Researcher: The target is a GIY-YIG nuclease superfamily protein from unclassified Candidatus Omnitrophota.

Target sequence: MKKIKRKACFHVYILQCKNGTYYTGFTNDLKRRFKEHSTGRGARFLRGKGPFKLVYAKRYAYFLSAMRAERDVKKMSRKQKERLVAEHGNQSGMRLKG

Starting minibinder: MSEEFVTEEEVKEAVKRFEEYLKSGGNLSDDEIKRLIRKRYNWLKQQGYDMEFDLEETLKHWESDGSDFSEDIKLLAAFLMEVAKDYLKKLQ

In silico complex, binder last:
Amino acid sequence: MKKIKRKACFHVYILQCKNGTYYTGFTNDLKRRFKEHSTGRGARFLRGKGPFKLVYAKRYAYFLSAMRAERDVKKMSRKQKERLVAEHGNQSGMRLKG
Amino acid sequence: MSEEFVTEEEVKEAVKRFEEYLKSGGNLSDDEIKRLIRKRYNWLKQQGYDMEFDLEETLKHWESDGSDFSEDIKLLAAFLMEVAKDYLKKLQ
Repeated sequence: MKKIKRKACFHVYILQCKNGTYYTGFTNDLKRRFKEHSTGRGARFLRGKGPFKLVYAKRYAYFLSAMRAERDVKKMSRKQKERLVAEHGNQSGMRLKG
Repeated sequence: MSEEFVTEEEVKEAVKRFEEYLKSGGNLSDDEIKRLIRKRYNWLKQQGYDMEFDLEETLKHWESDGSDFSEDIKLLAAFLMEVAKDYLKKLQ
């Protein structure tokens, strides 16, 4: 069986909505996706819930790793997500406003 | 028709169509993108790839989750397109 070896750049991320609700997603272009969410052209769940704060992002080199990680993060309780955000919330360069 | 052998020429055309979709800002419907995903996934399996995920289970999961289905299938389509392009180059 052949193995898929394609490397790329993916992020699993968490946004905090105006009301404090967390949203988990994954993407191949975090800046583009954040702009889409912020301008109402992103996920329908997020319409009317801005402005958003990017509170967590983790880079993955492989599609399957990112896909599985996003599913795992979505299953986390709010308390588990808060711990995740606290452990990674100080990373510079991931500060986006919208 | 379903489960039919997908030819190399059909994959090349599907790659070209998806590249045009990306240039045009994404005018394909979710159903059209799913169709392209199924073609590409099946063709890679025919070439002996271990896909390491069940396609229909994954699509069903994302559709029922509902939070970002269109982005999820766009990412998968782009990923499978790139894998197919890499393999087609090896056949030349």

Modeller: All structures and binding outcomes here come from computation rather than measurement.

Researcher: Would you keep the binder variant H61E/Y87E or drop it?

Modeller: Either way; predicted binding hardly shifts, so the starting design remains the current lead. Binder Glu61 trades histidine's hydrogen bond to target Arg71 for salt bridges with Arg71 and Lys75. Binder Glu87 pairs with target Lys2, where tyrosine used to rest. Binder Asp50 and Glu57 lose their salt bridges, perhaps cancelling the gains.

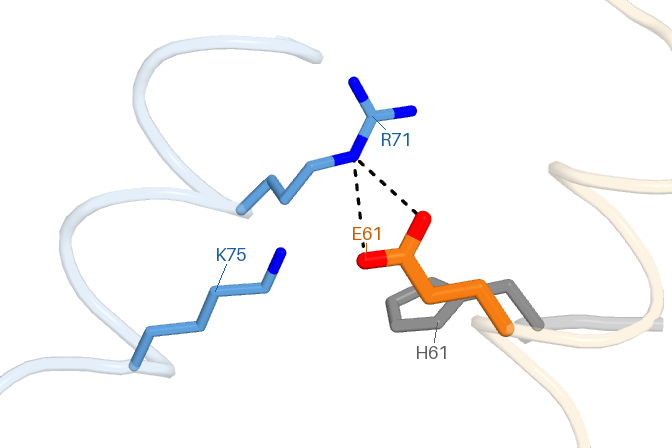
H61E beside target Arg71 and Lys75, with the old side chain gray, the new one orange and target residues blue. Dashes in these pictures mark polar contacts in a single prediction; the discussion ignores those that don't recur across predictions.

Researcher: What does G48L do to affinity?

Modeller: It sharply reduces predicted affinity. Binder Gly48 sits in a loop, hydrogen-bonded backbone to backbone with target Lys2. With leucine, the binder cannot be placed reliably. Glycine permits backbone angles that other residues resist, and this loop may need them.

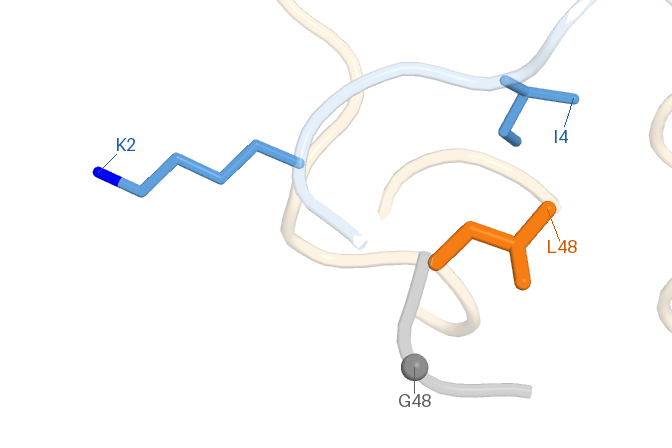
G48L with target Lys2 and Ile4.

Researcher: Does S67G tighten or loosen the modelled complex?

Modeller: Neither, so it is left out. Binder loop residue Ser67 hydrogen-bonds to target Tyr23 and Lys74, whereas glycine only grazes Lys74. Binder Asp68 also loses its bond to target Tyr23 and settles against Ala43. Those polar links appear dispensable.

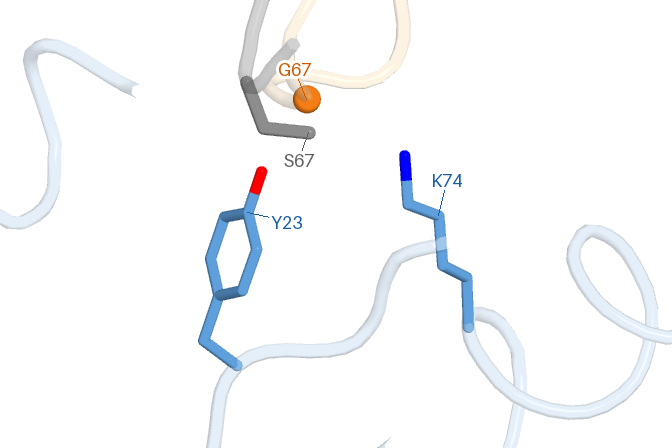
S67G with target Tyr23 and Lys74.

Researcher: Is D72N worse at binding than the current lead?

Modeller: No, it is predicted to be better, and it becomes the current lead. In binder helix 4, Asp72 only brushes target Phe26, while asparagine lies against the ring. A neutral amide probably costs less to shield from water than a carboxylate. The gain comes although binder Ser67 and Asp68 lose their hydrogen bonds to target Tyr23.

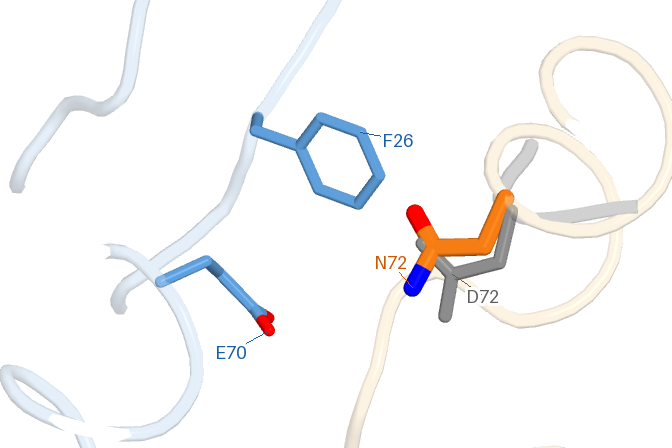
D72N with target Phe26 and Glu70.

Researcher: True or false: compared with the current lead, T58Y changes binding very little.

Modeller: True, by prediction, so threonine stays. Thr58, in binder helix 3, just reaches target Met67. Tyrosine leans on both Met67 and Arg71, but the extra contact brings no evident benefit.

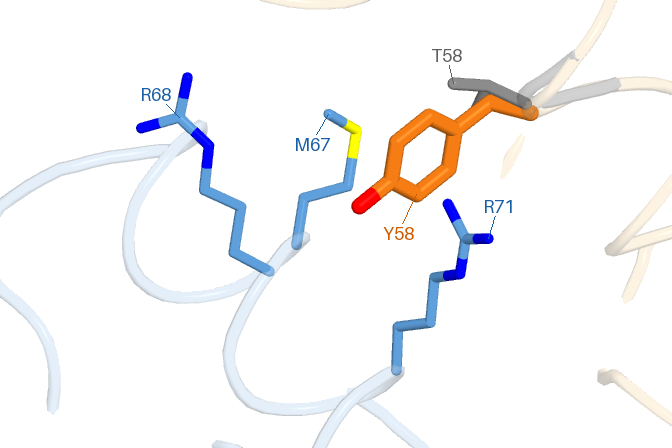
T58Y with target Met67, Arg68 and Arg71.

Researcher: Would you keep E71H or drop it?

Modeller: Keep it; predicted binding improves, and it joins D72N in the current lead. Glu71, in binder helix 4, hydrogen-bonds to target Thr27 and pairs with Arg32, but lies near the target's negative Glu36. Histidine bonds to the backbone of target Phe26 and nestles against Thr27 and Arg33. Less repulsion and the backbone bond plausibly outweigh the lost salt bridge.

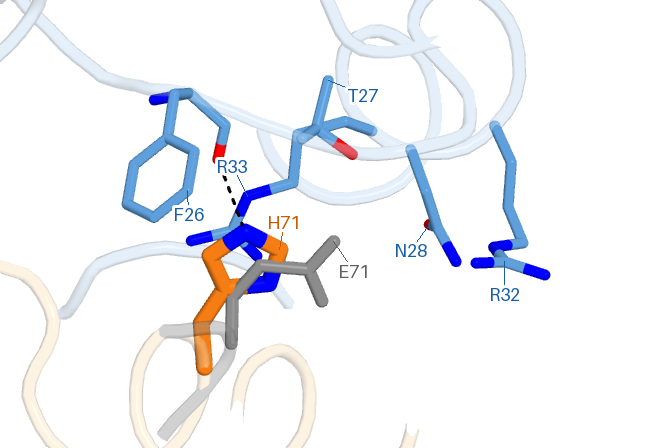
E71H with target Phe26, Thr27, Arg32 and Arg33.

Researcher: How does G48W/D68L affect affinity?

Modeller: Predicted affinity falls steeply. In the current lead, binder Gly48 bonds to target Lys2, and binder loop residue Asp68 pairs with target Arg33 and touches Ala43. The variant has no trustworthy placement to compare. The earlier G48L step suggests that losing glycine could suffice, leaving the role of D68L unclear.

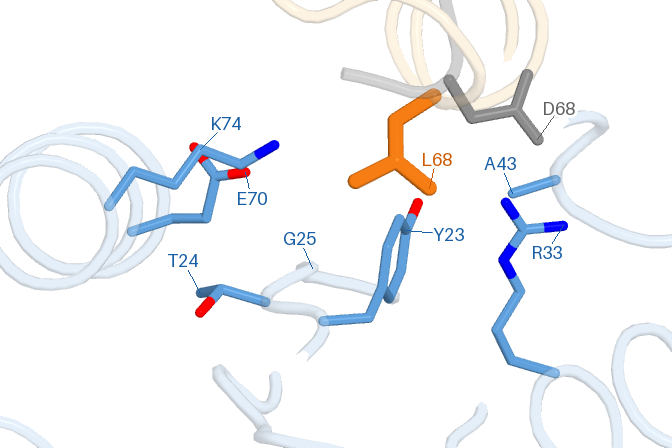
D68L, with the variant laid onto the earlier design's pose, near target Tyr23, Arg33 and Ala43.

Researcher: Does H61E alone tighten or loosen the complex?

Modeller: Neither; modelled binding is about the same, and histidine stays. Glu61, in binder helix 3, replaces a hydrogen bond to target Arg71 with a salt bridge, while binder Glu57 loses its own. The arginine seems simply to change partners.

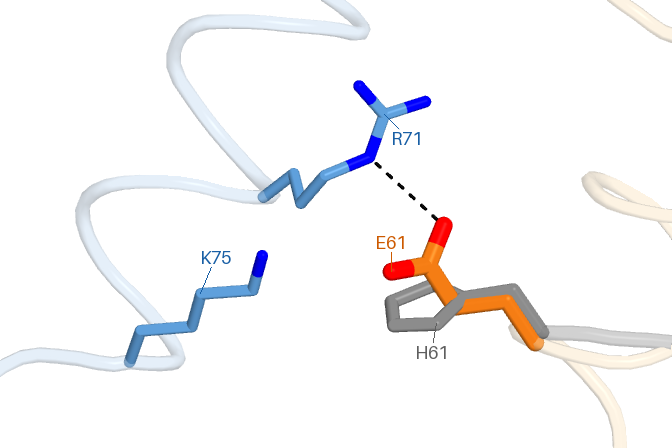
H61E with target Arg71 and Lys75.

Researcher: Is G48V/L75A worse at binding than the current lead?

Modeller: Yes, it is predicted to be far worse. Besides replacing the glycine that bonds to target Lys2, this step shortens Leu75 in binder helix 4, which covers target Phe26, Thr27 and Asn28. No dependable bound arrangement emerges. Glycine loss is again suspect, though L75A may contribute.

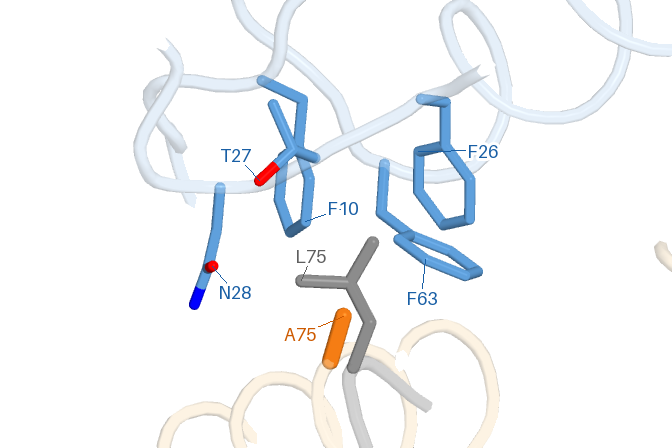
L75A with target Phe26, Thr27 and Asn28.

Researcher: True or false: F79K changes binding very little.

Modeller: False; predicted binding deteriorates greatly. Phe79, in binder helix 4, rests against target Ile4 and Phe63. Lysine keeps Phe63 and bonds to the backbone of target Lys5, but leaves Ile4, as does binder Tyr49. A positive charge probably suits this greasy patch poorly, especially near the target's basic N-terminal segment.

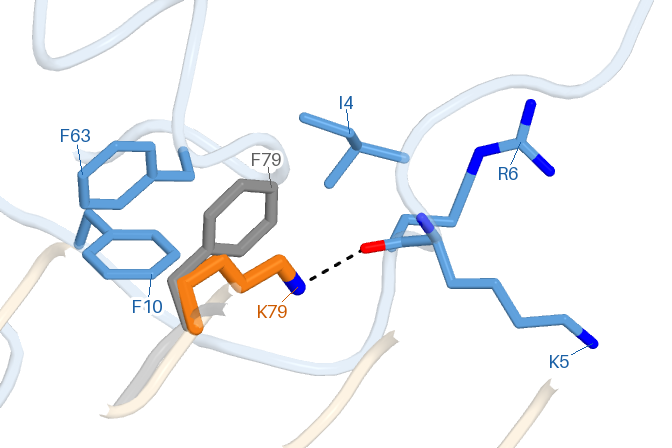
F79K with target Ile4, Lys5 and Phe63.

Researcher: Would you keep D65Q/L75A or drop it?

Modeller: Drop it; predicted binding suffers. Binder loop residue Asp65 sits near the like-charged target Glu70, and glutamine removes that pairing while touching target Lys74. Binder Ala75 meets target Phe10 but gives up leucine's cover of Phe26, Thr27 and Asn28. That lost packing is the likelier cause, although neither mutation is tested alone.

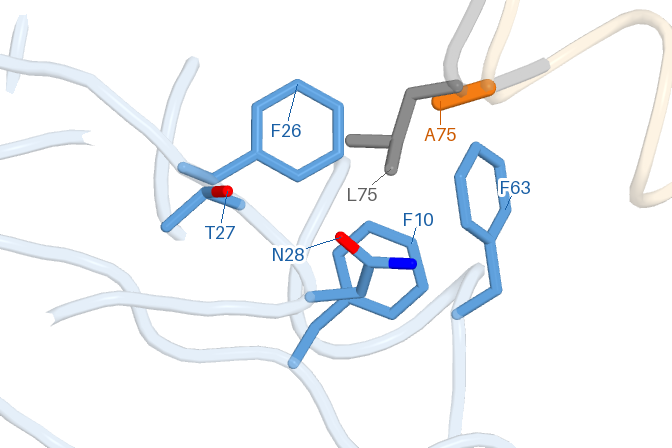
L75A with target Phe10, Phe26, Thr27 and Asn28.

Researcher: What does D86G do to affinity?

Modeller: It reduces computed affinity. Asp86, in binder helix 4, forms a salt bridge with target Arg6, which glycine scarcely reaches. The cost may come from the missing charge pair, from glycine's tendency to destabilize helices, or both.

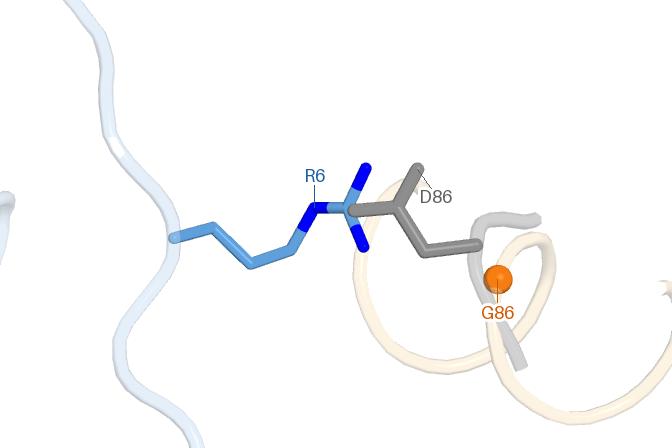
D86G with target Arg6.

Researcher: Does T58E tighten or loosen the modelled complex?

Modeller: Neither, so the current lead stands. Binder Glu58 keeps threonine's contact with target Met67 and adds a salt bridge to Arg71. Binder Glu57 loses its bridge to that arginine, and binder Ser67 its hydrogen bond to target Lys74. This looks like another exchange of partners.

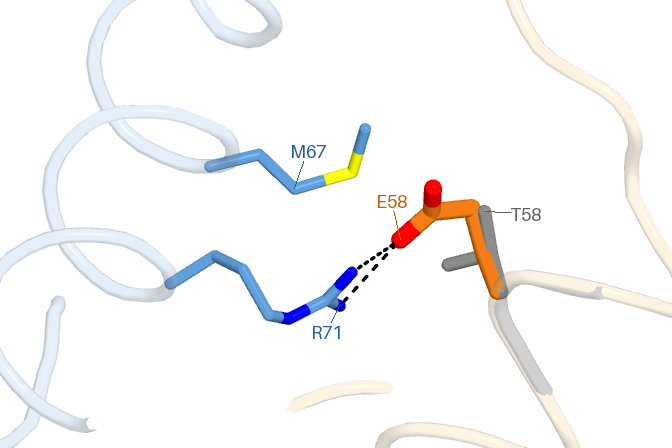
T58E with target Met67 and Arg71.

Researcher: Is F79N worse at binding than the current lead?

Modeller: No, it is predicted to be about equivalent, and it is not adopted. Binder Asn79 still meets target Phe63, though it loses Ile4. The aromatic ring thus seems optional, suggesting that lysine's penalty comes from its charge or length.

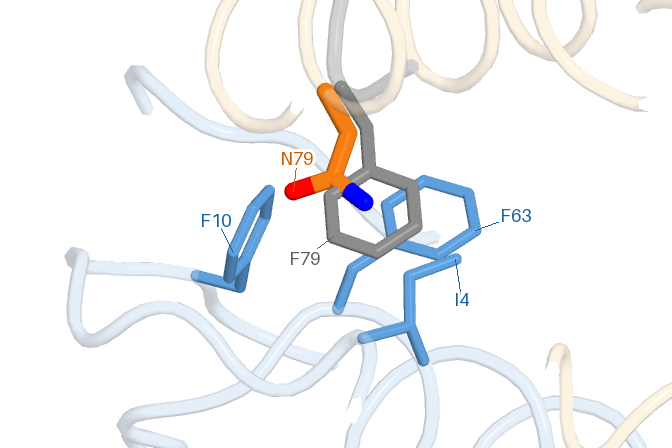
F79N with target Ile4, Phe10 and Phe63.

Researcher: True or false: Y49N/D68N changes binding very little.

Modeller: False; predicted binding weakens. Binder loop residue Tyr49 spans target Lys2, Lys3 and Ile4, while asparagine retains only Ile4. Binder Gln47 and Tyr87 also let go of target Lys2. Binder Asn68 exchanges the salt bridge with target Arg33 for hydrogen bonds to Tyr23 and Arg33. Either mutation could be responsible.

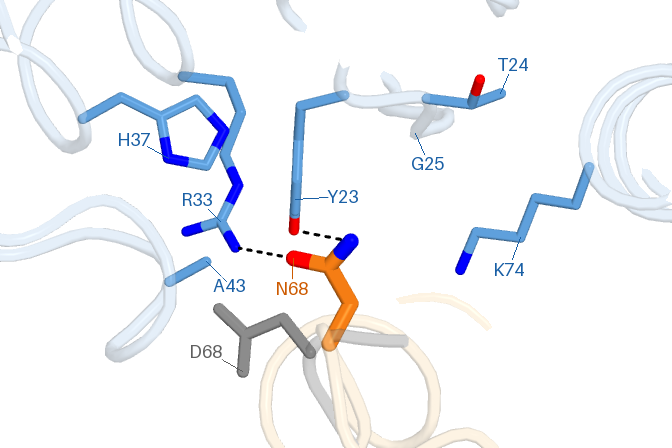
D68N with target Tyr23, Arg33 and Ala43.

Researcher: Would you keep E19A/S24T or drop it?

Modeller: Keep it; predicted binding improves, making this the current lead. Both positions lie in binder helix 1, with no lasting hold on the target before or after. The contacts do not explain the gain, and neither mutation can be credited alone.

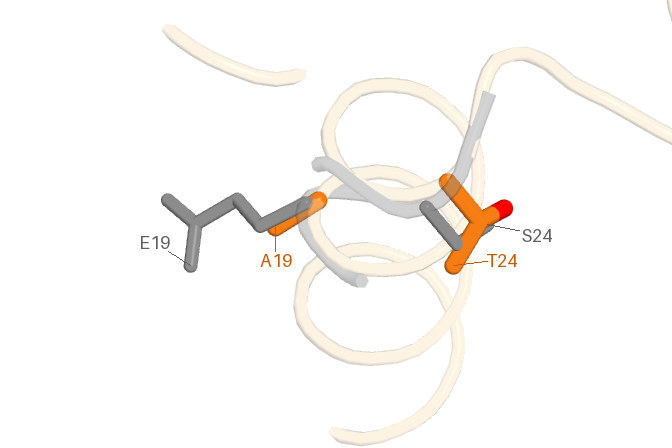
E19A/S24T, with no target residue near enough to draw.

Researcher: What does E82G do to affinity?

Modeller: It leaves predicted affinity about the same, so glutamate stays. Glu82, in binder helix 4, lies against target Arg6 and forms a salt bridge with it. Glycine bonds to Arg6 through its backbone, and binder Phe79 gains contact with that arginine, which may compensate.

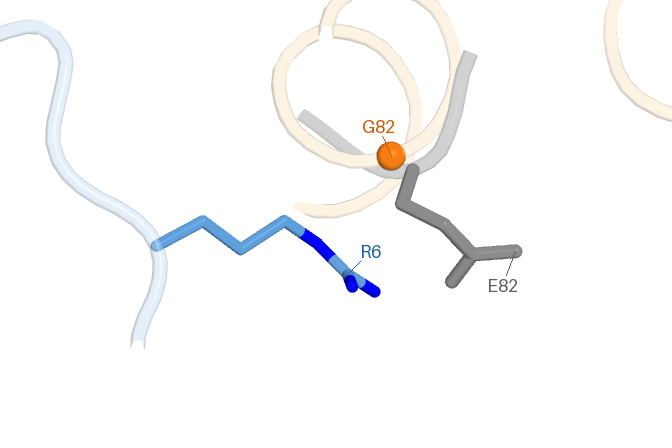
E82G with target Arg6.

Researcher: Which design is best overall?

Modeller: The one carrying E19A/S24T/E71H/D72N. It is predicted to bind far better than the start, with a confidently modelled interface.

Final sequence: MSEEFVTEEEVKEAVKRFAEYLKTGGNLSDDEIKRLIRKRYNWLKQQGYDMEFDLEETLKHWESDGSDFSHNIKLLAAFLMEVAKDYLKKLQ

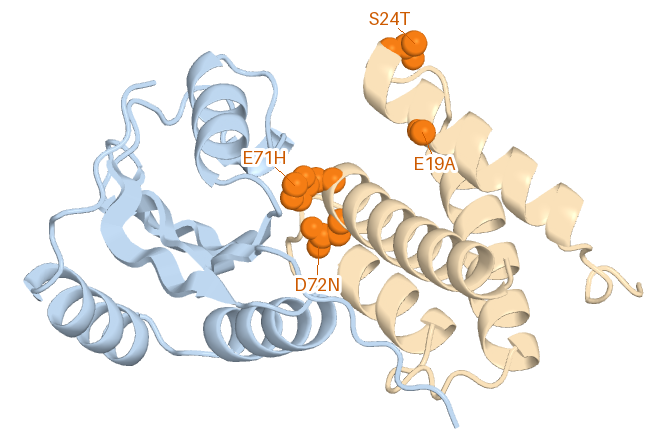
The final complex, with the target pale blue, the binder pale orange and side chains that differ from the start as orange spheres.

Researcher: What does this target want from a binder?

Modeller: The predictions favor a binder loop running along target Met1 to Ile4, with glycine at binder position 48 and possibly a broad side chain like Tyr49. Binder Phe53, Trp62, Leu75 and Leu76 supply hydrophobic cover for target Phe26, Phe63, Leu64 and Met67, though of these only Leu75 is probed, and never alone.

Near target Phe26, they favor neutral polar residues, binder His71 and Asn72, over acids, although Asn72 shows no steady contact in the final model. An acid is favored over glycine at binder position 86, facing target Arg6, and binder Asp68 is reasonable to retain opposite target Arg33. Away from the interface, binder Ala19 and Thr24 are favored as a pair.

The predictions argue against replacing binder Gly48, placing lysine at 79 and, less certainly, shortening Leu75. Binder positions 58, 61, 67 and 82 tolerate the mutations tried, and 79 accepts asparagine, but extra acids around target Arg71 bring no predicted gain.